# Mutating a nanobody against a bacterial NAD-dependent protein deacylase

The target is a bacterial NAD-dependent protein deacylase: MKKIAVLTGAGVSAESGIATFRDSNGLWENHRVEDVASPEGFARDPGLVLNFYNQRRAQLHTVEPNAGHHLVAALEEDYNVTVITQNIDDLHERAGSTNIIHLHGELLKARPARGDGEVVNWTGDIKLGDTDDKGVQMRPHIVWFGEGVPEIENAAEVVSEADLIIIIGTSMQVYPAAGLVGYAANSVPVVYIDPKPTISYELKRRGNIHLIEKGGSEGMALARKMLPELLND

The starting nanobody, numbered sequentially rather than by an antibody scheme: ELQLVESGGGLVQAGGSLTVSCAASGFTFRFYDMGWSRQAPGKERELVAAIKTFGDTTYADTVKGRFTISRDNAKNTLYLQMNSLKPEDTAMYYCAKIFWLFGLRKEYWGQGTQVTVSG

Predicted structure:
């Protein structure tokens, strides 16, 4: 089966009602990013940070995958699909995607705040005093500002092996998802789905870019029709 | 732990040249856009050059044509070649890791290296 890498960002989950930092006028749910998304912010006020992510986790249980998520999952009927997502929600999983790389971690997982302890599933609140078996405070399994992105090398390997790349719900002008396309050969077609696409200098120079100027749901339906010809099936 | 260590600053005469470098550790260097920011006394920090993971570069208008940013991914090192230096280029120069998180662009800076251009 042909290998497809699907790069997704916040735009694919926005239709399901998940707020982003950009949508909140520079604030993420009324918090500065440096206060809720950095190791320093966590050290300064761990209760505030835990509560922020607890509210985001609770909110996640109230939303549903949209048609964009479902159409991405449906590609697995005909192709070997890997989803590479910036999103920390589980909406791709809930829509039926079976192979997903979360570059920035997952709201529904937790890990010890320090050390190399195990990442575990966590669907409820993380409270001050919730520790692993070594007494280390648990934190959200979320990449914060100033931290590494452990999955980035795995994502680059997937892209390097892909026969086709789909980009949906994210800007090609932003790292890390935008940079991943450079790990594929220029002969690999890229289908870029965005209602108002901005084509970066890097993307334009690469070539073999197929724009679909639509939202995620309609755009994925059109993209699916294009895939046999682009893959020379 | 993320570390950015700048070096190569110093005193140079106007019209001269200088190369500053940045040794990076604690992250997978080749996956990140990098940049050089500078801050003169009493001024705000400004990004003067950036280089993408693919090698594409951008420059502030005040340094375009005089400064060249480059990277060596095998050595985890970022460089800034500064030619035709002017007294106005006098500043602390900071290596910057450029990171996009939750739709917001942020910079992580090192300690800086001083460049002083005498008239």
């Amino acid at each position: 089966m042909k290998k497809i890498a699907v790069l997704t960002g916040a735009g694919v989950s926005a239709e399901s009602g998940i707020a982003t930092f950009r949508d909140s006028n520079g604030l993420w749910e009324n918090h500065r990013v440096e206060d809720v998304a950095s190791p320093e912010g966590f050290a300064r006020d761990p209760g505030l940070v835990l509560n922020f992510y607890n509210q985001r986790r609770a909110q996640l249980h109230t939303v549903e995958p949209n048609a964009g998520h479902h159409l991405v999952a449906a590609l697995e009927e005909d192709y070997n699909v890997t989803v590479i997502t910036q999103n920390i929600d589980d909406l791709h999983e809930r829509a039926g995607s079976t192979n997903i790389i979360h570059l920035h971690g997952e709201l529904l997982k937790a890990r010890p705040a320090r050390g190399d302890g195990e990442v575990v599933n966590w669907t409820g609140d993380i409270k001050l005093g919730d520790t692993d078996d070594k007494g280390v405070q648990m934190r959200p399994h979320i990449v914060w500002f100033g931290e590494g992105v452990p999955e980035i090398e795995n994502a680059a390997e997937v892209v390097s092996e892909a026969d086709l790349i789909i980009i949906i719900g994210t800007s090609m002008q932003v790292y890390p998802a935008a940079g991943l396309v450079g790990y594929a050969a220029n002969s690999v077609p890229v289908v870029y789905i965005d209602p108002k696409p901005t084509i970066s200098y890097e993307l334009k120079r690469r070539g073999n870019i197929h724009l679909i100027e639509k939202g995620g749901s309609e755009g994925m339906a059109l993209a699916r029709k294009m895939l046999p010809e682009l893959l020379n099936d | 732990e993320l570390q950015l260590v700048e070096s190569g600053g110093g005193l140079v005469q106007a019209g001269g040249s200088l190369t500053v470098s940045c040794a990076a550790s604690g992250f997978t260097f080749r996956f990140y856009d990098m940049g050089w920011s500078r801050q003169a006394p009493g001024k705000e920090r400004e990004l003067v050059a950036a280089i993408k993971t693919f090698g594409d570069t951008t420059y502030a208008d005040t340094v375009k044509g005089r400064f060249t940013i480059s990277r060596d991914n095998a050595k985890n090192t970022l460089y800034l070649q500064m030619n035709s230096l002017k007294p106005e280029d006098t500043a602390m120069y900071y290596c910057a890791k450029i990171f996009w998180l939750f739709g917001l662009r942020k910079e992580y800076w090192g300690q800086g290296t001083q460049v002083t251009v005498s008239g």

Every structure and outcome here is a computational prediction, not a laboratory measurement.

## Design 1: R30S

Problem. Binder R30, in CDR1, only grazes target E153 and Y183. Is R30S a neutral change for predicted binding?

Solution. Yes, it is about neutral, and the starting design remains the running best. S30 still brushes target Y183. The long, charged arginine probably contributes little here.

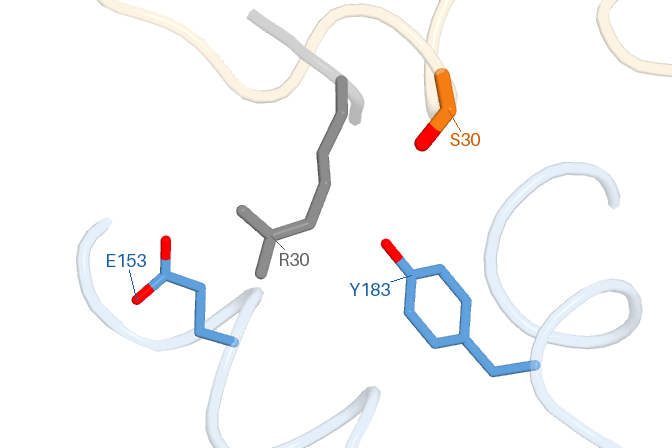
R30S beside target E153 and Y183, with the old side chain gray, the new one orange and target residues blue. These views use one predicted model apiece and draw its polar contacts as dashes; the description keeps to bonds found in a majority of the models.

## Design 2: W100R, L101S and Y108A

Problem. In the binder's CDR3, W100 rests on target V174 and Y175, L101 contacts target H104, V143, W144 and F145, and Y108 skims target F145. Would ordering W100R, L101S and Y108A together be expected to give a better binder?

Solution. No, the prediction is far worse, and the mutations are dropped. The variant cannot be placed reliably on the target. Replacing hydrophobic side chains with charged, polar or small ones plausibly undermines packing, but their effects cannot be separated.

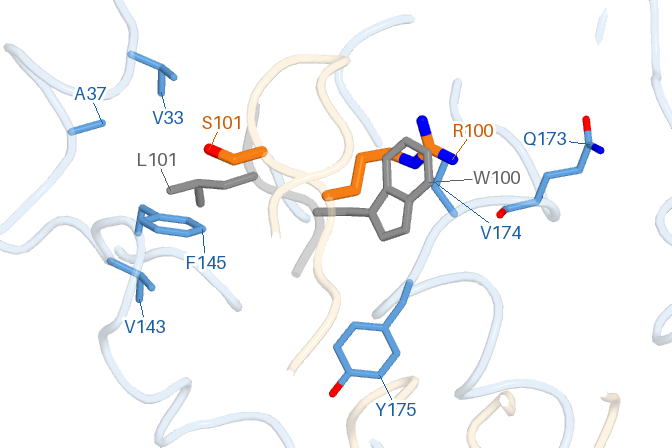
L101S and W100R laid onto the earlier pose, near target V143, F145, V174 and Y175.

## Design 3: L104F

Problem. Binder L104, in CDR3, lies against target F21 and V33. Does L104F enhance predicted binding?

Solution. Yes, and this design becomes the running best. F104 reaches target R22, G26, L27, W28, V33 and F145, while binder F102 gains contact with target H104. The broad ring appears to fill this partly aromatic site better than leucine.

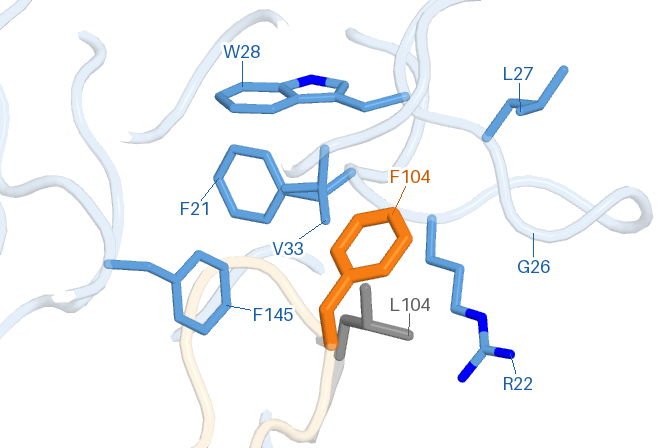
L104F among target F21, R22, W28, V33 and F145.

## Design 4: F99G

Problem. Binder F99, in CDR3, touches target F145 and Y175. Is F99G predicted to bind worse than the running best?

Solution. Yes, it is worse, so F99 stays. Glycine hardly reaches target F145, and the salt bridge from binder K106 to target E34 disappears. Lost aromatic packing is a likely cause, and glycine may also make the loop more flexible.

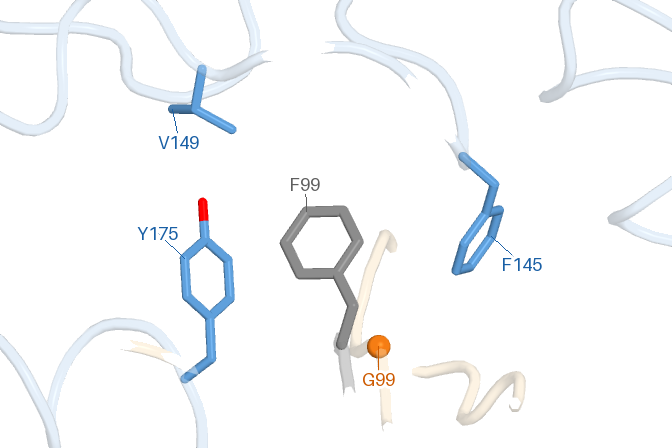
F99G beside target F145, V149 and Y175.

## Design 5: F102M

Problem. Binder F102, in CDR3, nestles among target F21, W28, I88, H104 and I142. Imagine changing the running best only by F102M. How would its predicted affinity compare?

Solution. Predicted affinity is far lower, and F102 is kept. Methionine retains target F21 and W28 but loses I88, H104 and I142. Hydrophobicity alone seems insufficient, as a slender, flexible chain fills the pocket differently from a flat ring.

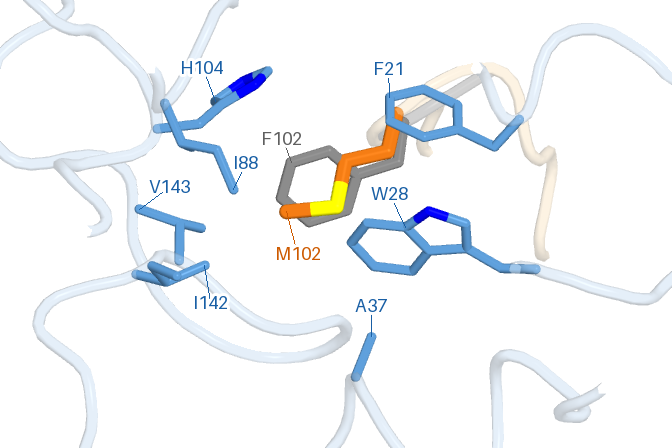
F102M among target F21, W28, I88, H104 and I142.

## Design 6: R30S, F54V and D56Y

Problem. Binder R30 now hydrogen-bonds to the target's G182 backbone and leans on its Y183. In CDR2, F54 contacts target A178, V181, G182 and L203, while D56 hydrogen-bonds to target S200 and touches the like-charged E202. In the model, do R30S, F54V and D56Y tighten or loosen the complex?

Solution. They loosen the modelled complex greatly and are discarded. No dependable pose emerges. Shrinking F54 or losing the hydrogen bonds could be responsible. R30S alone is neutral in Design 1, but R30 has different contacts there.

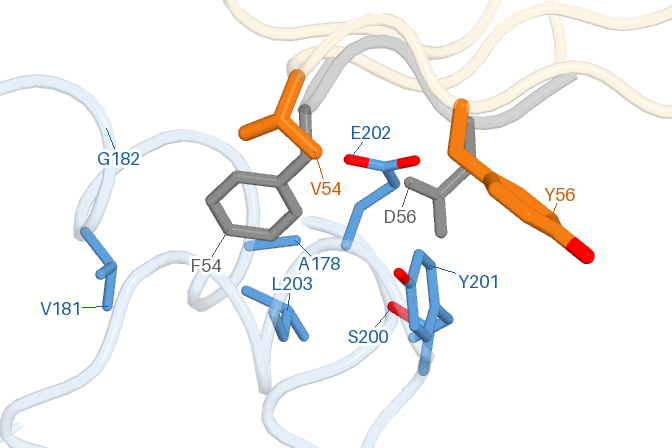
F54V and D56Y laid onto the earlier pose, near target A178, V181, S200, E202 and L203.

## Design 7: F104M

Problem. Binder F104 spans target R22, G26, L27, W28, V33 and F145. Is F104M neutral as far as predicted binding goes?

Solution. No, it is detrimental, so F104 remains. Methionine touches only target F21 and V33, as leucine does, and binder F102 loses target H104. This suggests that the ring's breadth matters.

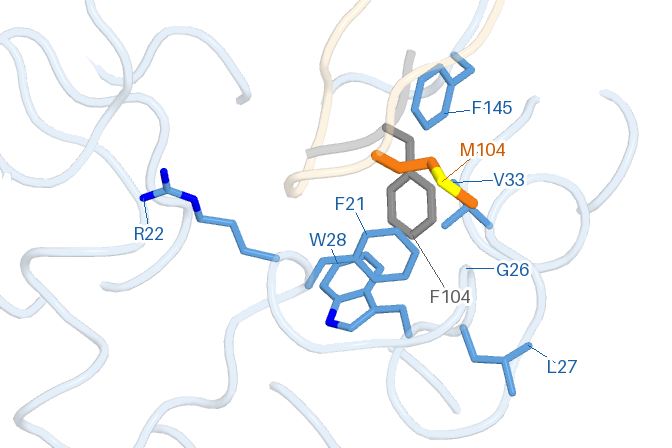
F104M near target F21, W28, V33 and F145.

## Design 8: F31Q

Problem. Binder F31, in CDR1, sits against target I152, A156, G179, L180 and Y183. Should we expect a better binder from ordering F31Q?

Solution. No, the prediction is for an equivalent one, and the running best stands. Glutamine keeps target I152, G179 and Y183 and hydrogen-bonds to the target's L180 backbone. That bond may offset the reduced hydrophobic packing.

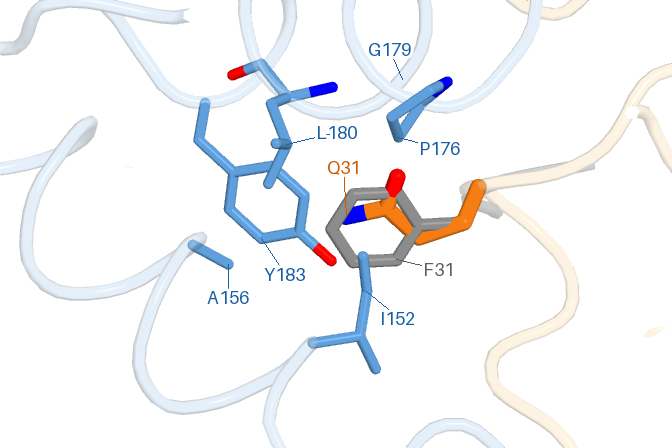
F31Q beside target I152, G179, L180 and Y183.

## Design 9: F102W

Problem. Binder F102 occupies the pocket lined by target F21, W28, I88, H104 and I142. Is computed binding enhanced by F102W?

Solution. No, it is diminished, and F102 stays. Tryptophan holds target F21, W28 and I142 but loses I88 and H104. The penalty is milder than methionine's, so the pocket seems to prefer a ring, ideally one of phenylalanine's size.

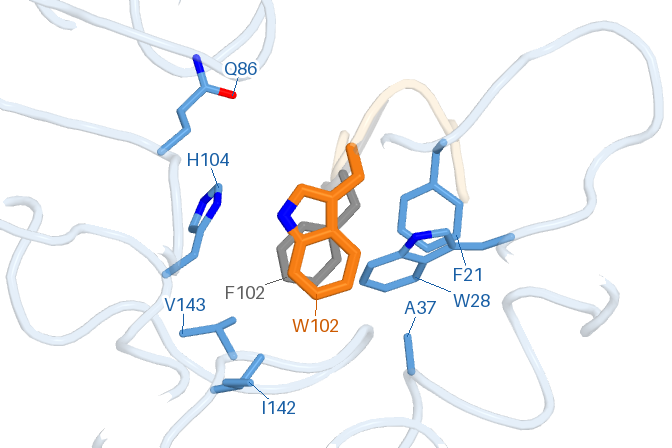
F102W among target F21, W28, H104 and I142.

## Design 10: F104T

Problem. The ring of binder F104 covers target R22, G26, L27, W28, V33 and F145. Is F104T expected to bind worse than the running best?

Solution. Yes, it is worse and is set aside. Threonine reaches only target F145. A salt bridge appears between binder R30 and target E153, but apparently cannot make up for the packing this short, polar side chain loses.

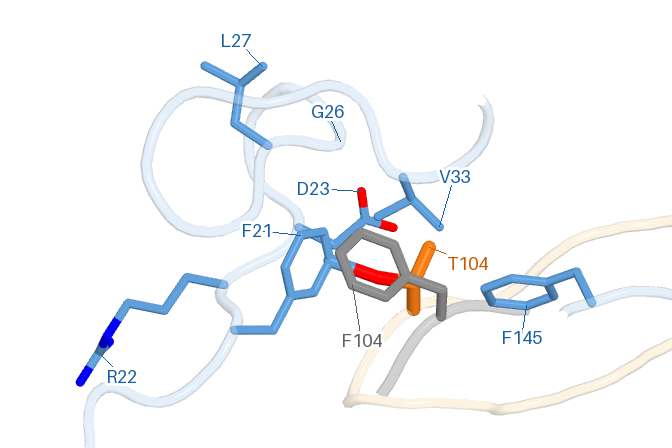
F104T near target R22, G26, L27, V33 and F145.

## Design 11: L101F

Problem. Binder L101 fits against target H104, V143, W144 and F145. Picture the running best with only L101F added. How would its affinity compare in the model?

Solution. Modelled affinity is far lower, so L101 is retained. With no reliable pose, contacts cannot explain the result. One possibility is that a rigid ring is too bulky for the space leucine fills.

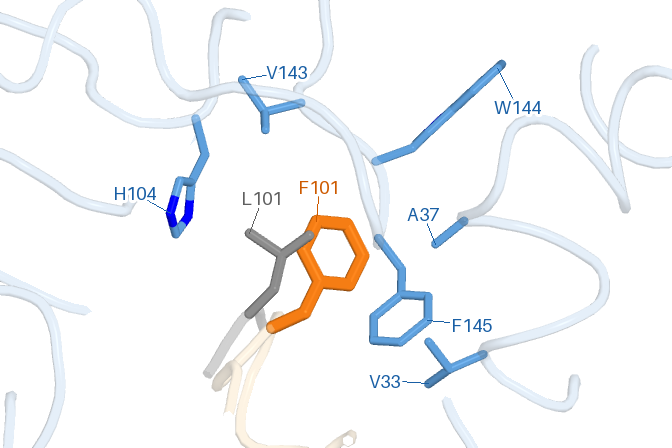
L101F beside target H104, V143, W144 and F145.

## Design 12: F31L, K52N and K106R

Problem. Binder F31 contacts target I152, A156, G179, L180 and Y183, and K52, in CDR2, grazes target Q173. In CDR3, K106 forms a salt bridge with target E34 and touches target F145. Do F31L, K52N and K106R tighten or loosen the computed complex?

Solution. They tighten it, and all three enter the running best. L31 keeps the old contacts except target A156, N52 grazes target Q173, and R106 touches target F145 without the salt bridge. Binder T53 gains a hydrogen bond to the target's A178 backbone and contact with its G179. CDR2 may settle more closely, but no single mutation can be credited.

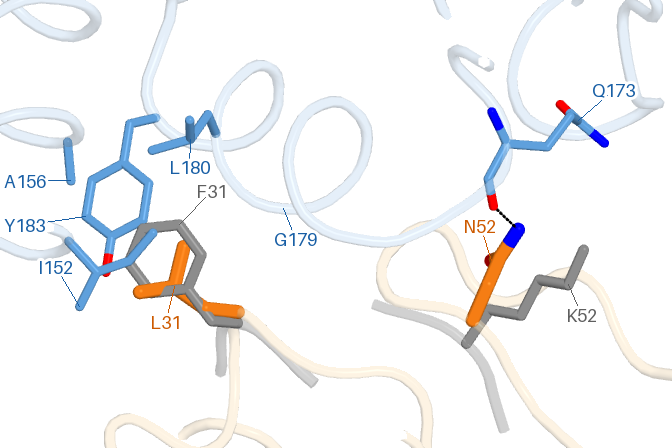
F31L and K52N near target I152, Q173, G179, L180 and Y183.

## Design 13: T53S

Problem. Binder T53, in CDR2, hydrogen-bonds to the target's A178 backbone and rests on its G179. Is T53S predicted to be neutral for binding?

Solution. No, it is beneficial and is carried forward. S53 lies against target A178 without that hydrogen bond. Binder D33 now touches target V174, and binder R106 forms a salt bridge with target E34. The local contacts do not explain the gain, though removing a methyl group may let the binder seat better elsewhere.

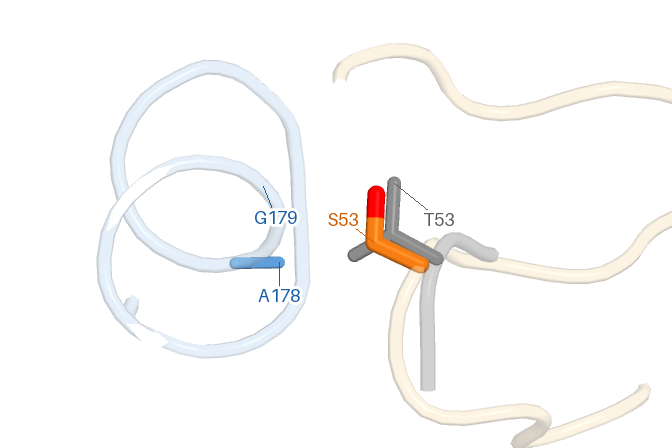
T53S beside target A178 and G179.

## Design 14: T28R

Problem. Binder T28, in CDR1, hydrogen-bonds to target E153. Would ordering T28R give a better binder, going by the prediction?

Solution. No, a far worse one, so T28 stays. Arginine might seem suited to acidic E153, yet it pairs with D233 at the target's C-terminus instead. Binder R30, D33 and Y108 lose contacts with target G182, V174 and G146, respectively. The long side chain probably disturbs how the binder sits.

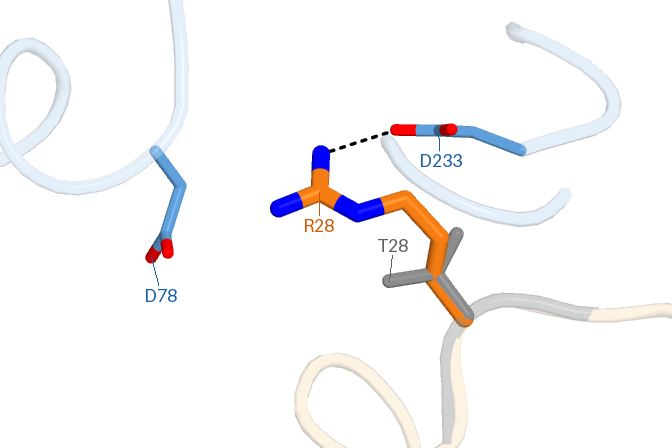
T28R near target D78 and D233, with the old binder laid onto the new pose.

## Design 15: L31F, S53I and F104L

Problem. Binder L31 touches target I152, G179, L180 and Y183, S53 meets target A178, and F104 contacts target F21, R22, G26, W28, V33 and F145. Do L31F, S53I and F104L together enhance predicted binding?

Solution. No, they diminish it sharply, and none is kept. F31 adds target A156 and I53 still meets target A178, but L104 reaches only target D23 and V33. Binder R30 and N52 lose hydrogen bonds to the target backbone. Design 3 makes F104L a likely contributor, though the other mutations may share the cost.

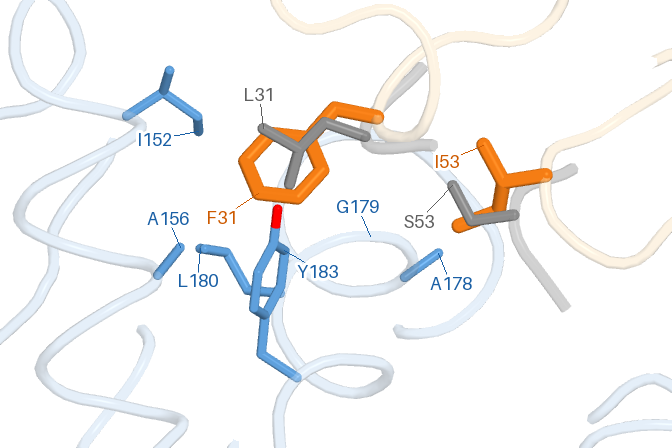
L31F and S53I near target I152, A156, A178 and Y183.

## Design 16: W100G

Problem. Binder W100, in CDR3, lies over target V174 and Y175. Is W100G worse than the running best in predicted binding?

Solution. No, it is about equivalent, and the running best is unchanged. Glycine only skims target H104 and Y175, so tryptophan's packing appears dispensable. Losing that ring alone is therefore unlikely to explain Design 2.

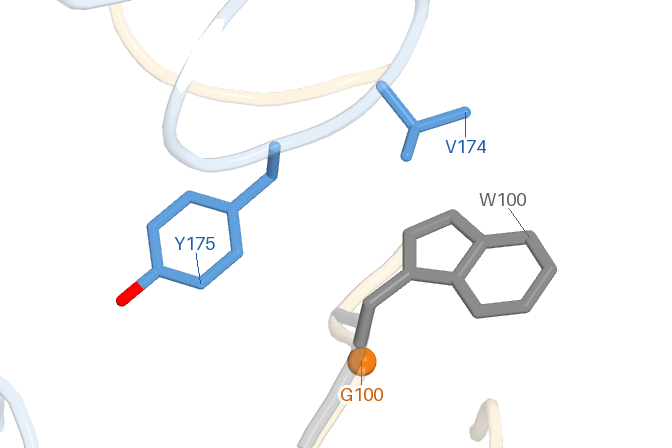
W100G beside target V174 and Y175.

## Design 17: W100L

Problem. Binder W100 still contacts target V174 and Y175. Suppose the only change is W100L. How would the expected affinity compare?

Solution. Predicted affinity is roughly unchanged, so W100 remains. Leucine keeps target V174 but loses Y175. Together with the glycine result, this suggests that side-chain size matters little here.

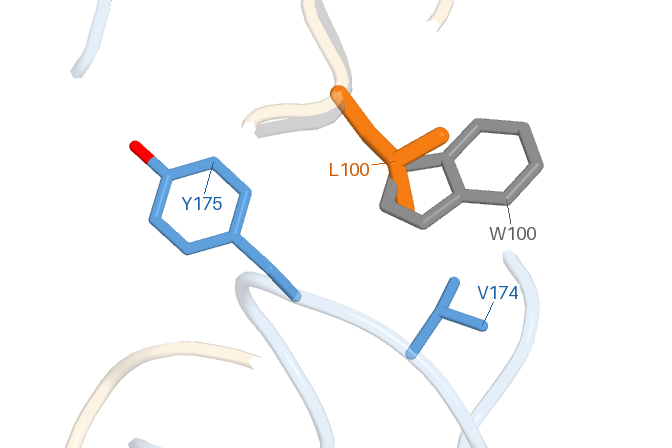
W100L beside target V174 and Y175.

## The final design

Design 13 is the overall best, carrying F31L, K52N, T53S, L104F and K106R. Its interface is confidently modelled, and it is predicted to bind far better than the starting nanobody.

Its sequence is: ELQLVESGGGLVQAGGSLTVSCAASGFTFRLYDMGWSRQAPGKERELVAAINSFGDTTYADTVKGRFTISRDNAKNTLYLQMNSLKPEDTAMYYCAKIFWLFGFRREYWGQGTQVTVSG

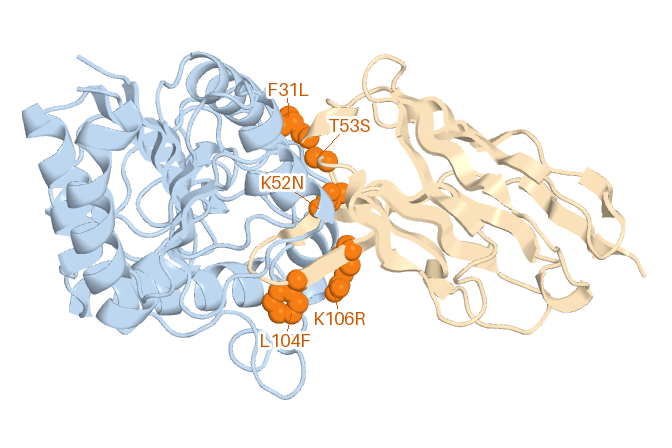
The final complex, with the target pale blue, the binder pale orange and side chains that differ from the start as orange spheres.

## What this target wants from a binder

The predictions favor a CDR3 whose hydrophobic side chains match the target in shape. Phenylalanine is preferred at binder 102, in the pocket of target F21, W28, I88, H104 and I142, and at binder 104, against target W28, V33 and F145. Binder 101 favors leucine beside target V143 to F145, and binder 99 favors keeping its ring against target F145 and Y175.

Around this core, the predictions favor small polar side chains: threonine at binder 28, bonded to target E153, and serine at binder 53, against target A178. Binder L31, N52 and R106 are supported only as a group, as is keeping F54 and D56. Binder positions 31 and 100 are more tolerant, as is 30 in the starting design.

The changes to avoid, by these predictions, are glycine at binder 99, phenylalanine at 101, methionine or tryptophan at 102, leucine, methionine or threonine at 104, and arginine at 28. Neither added bulk nor a new salt bridge reliably helps when the fit suffers.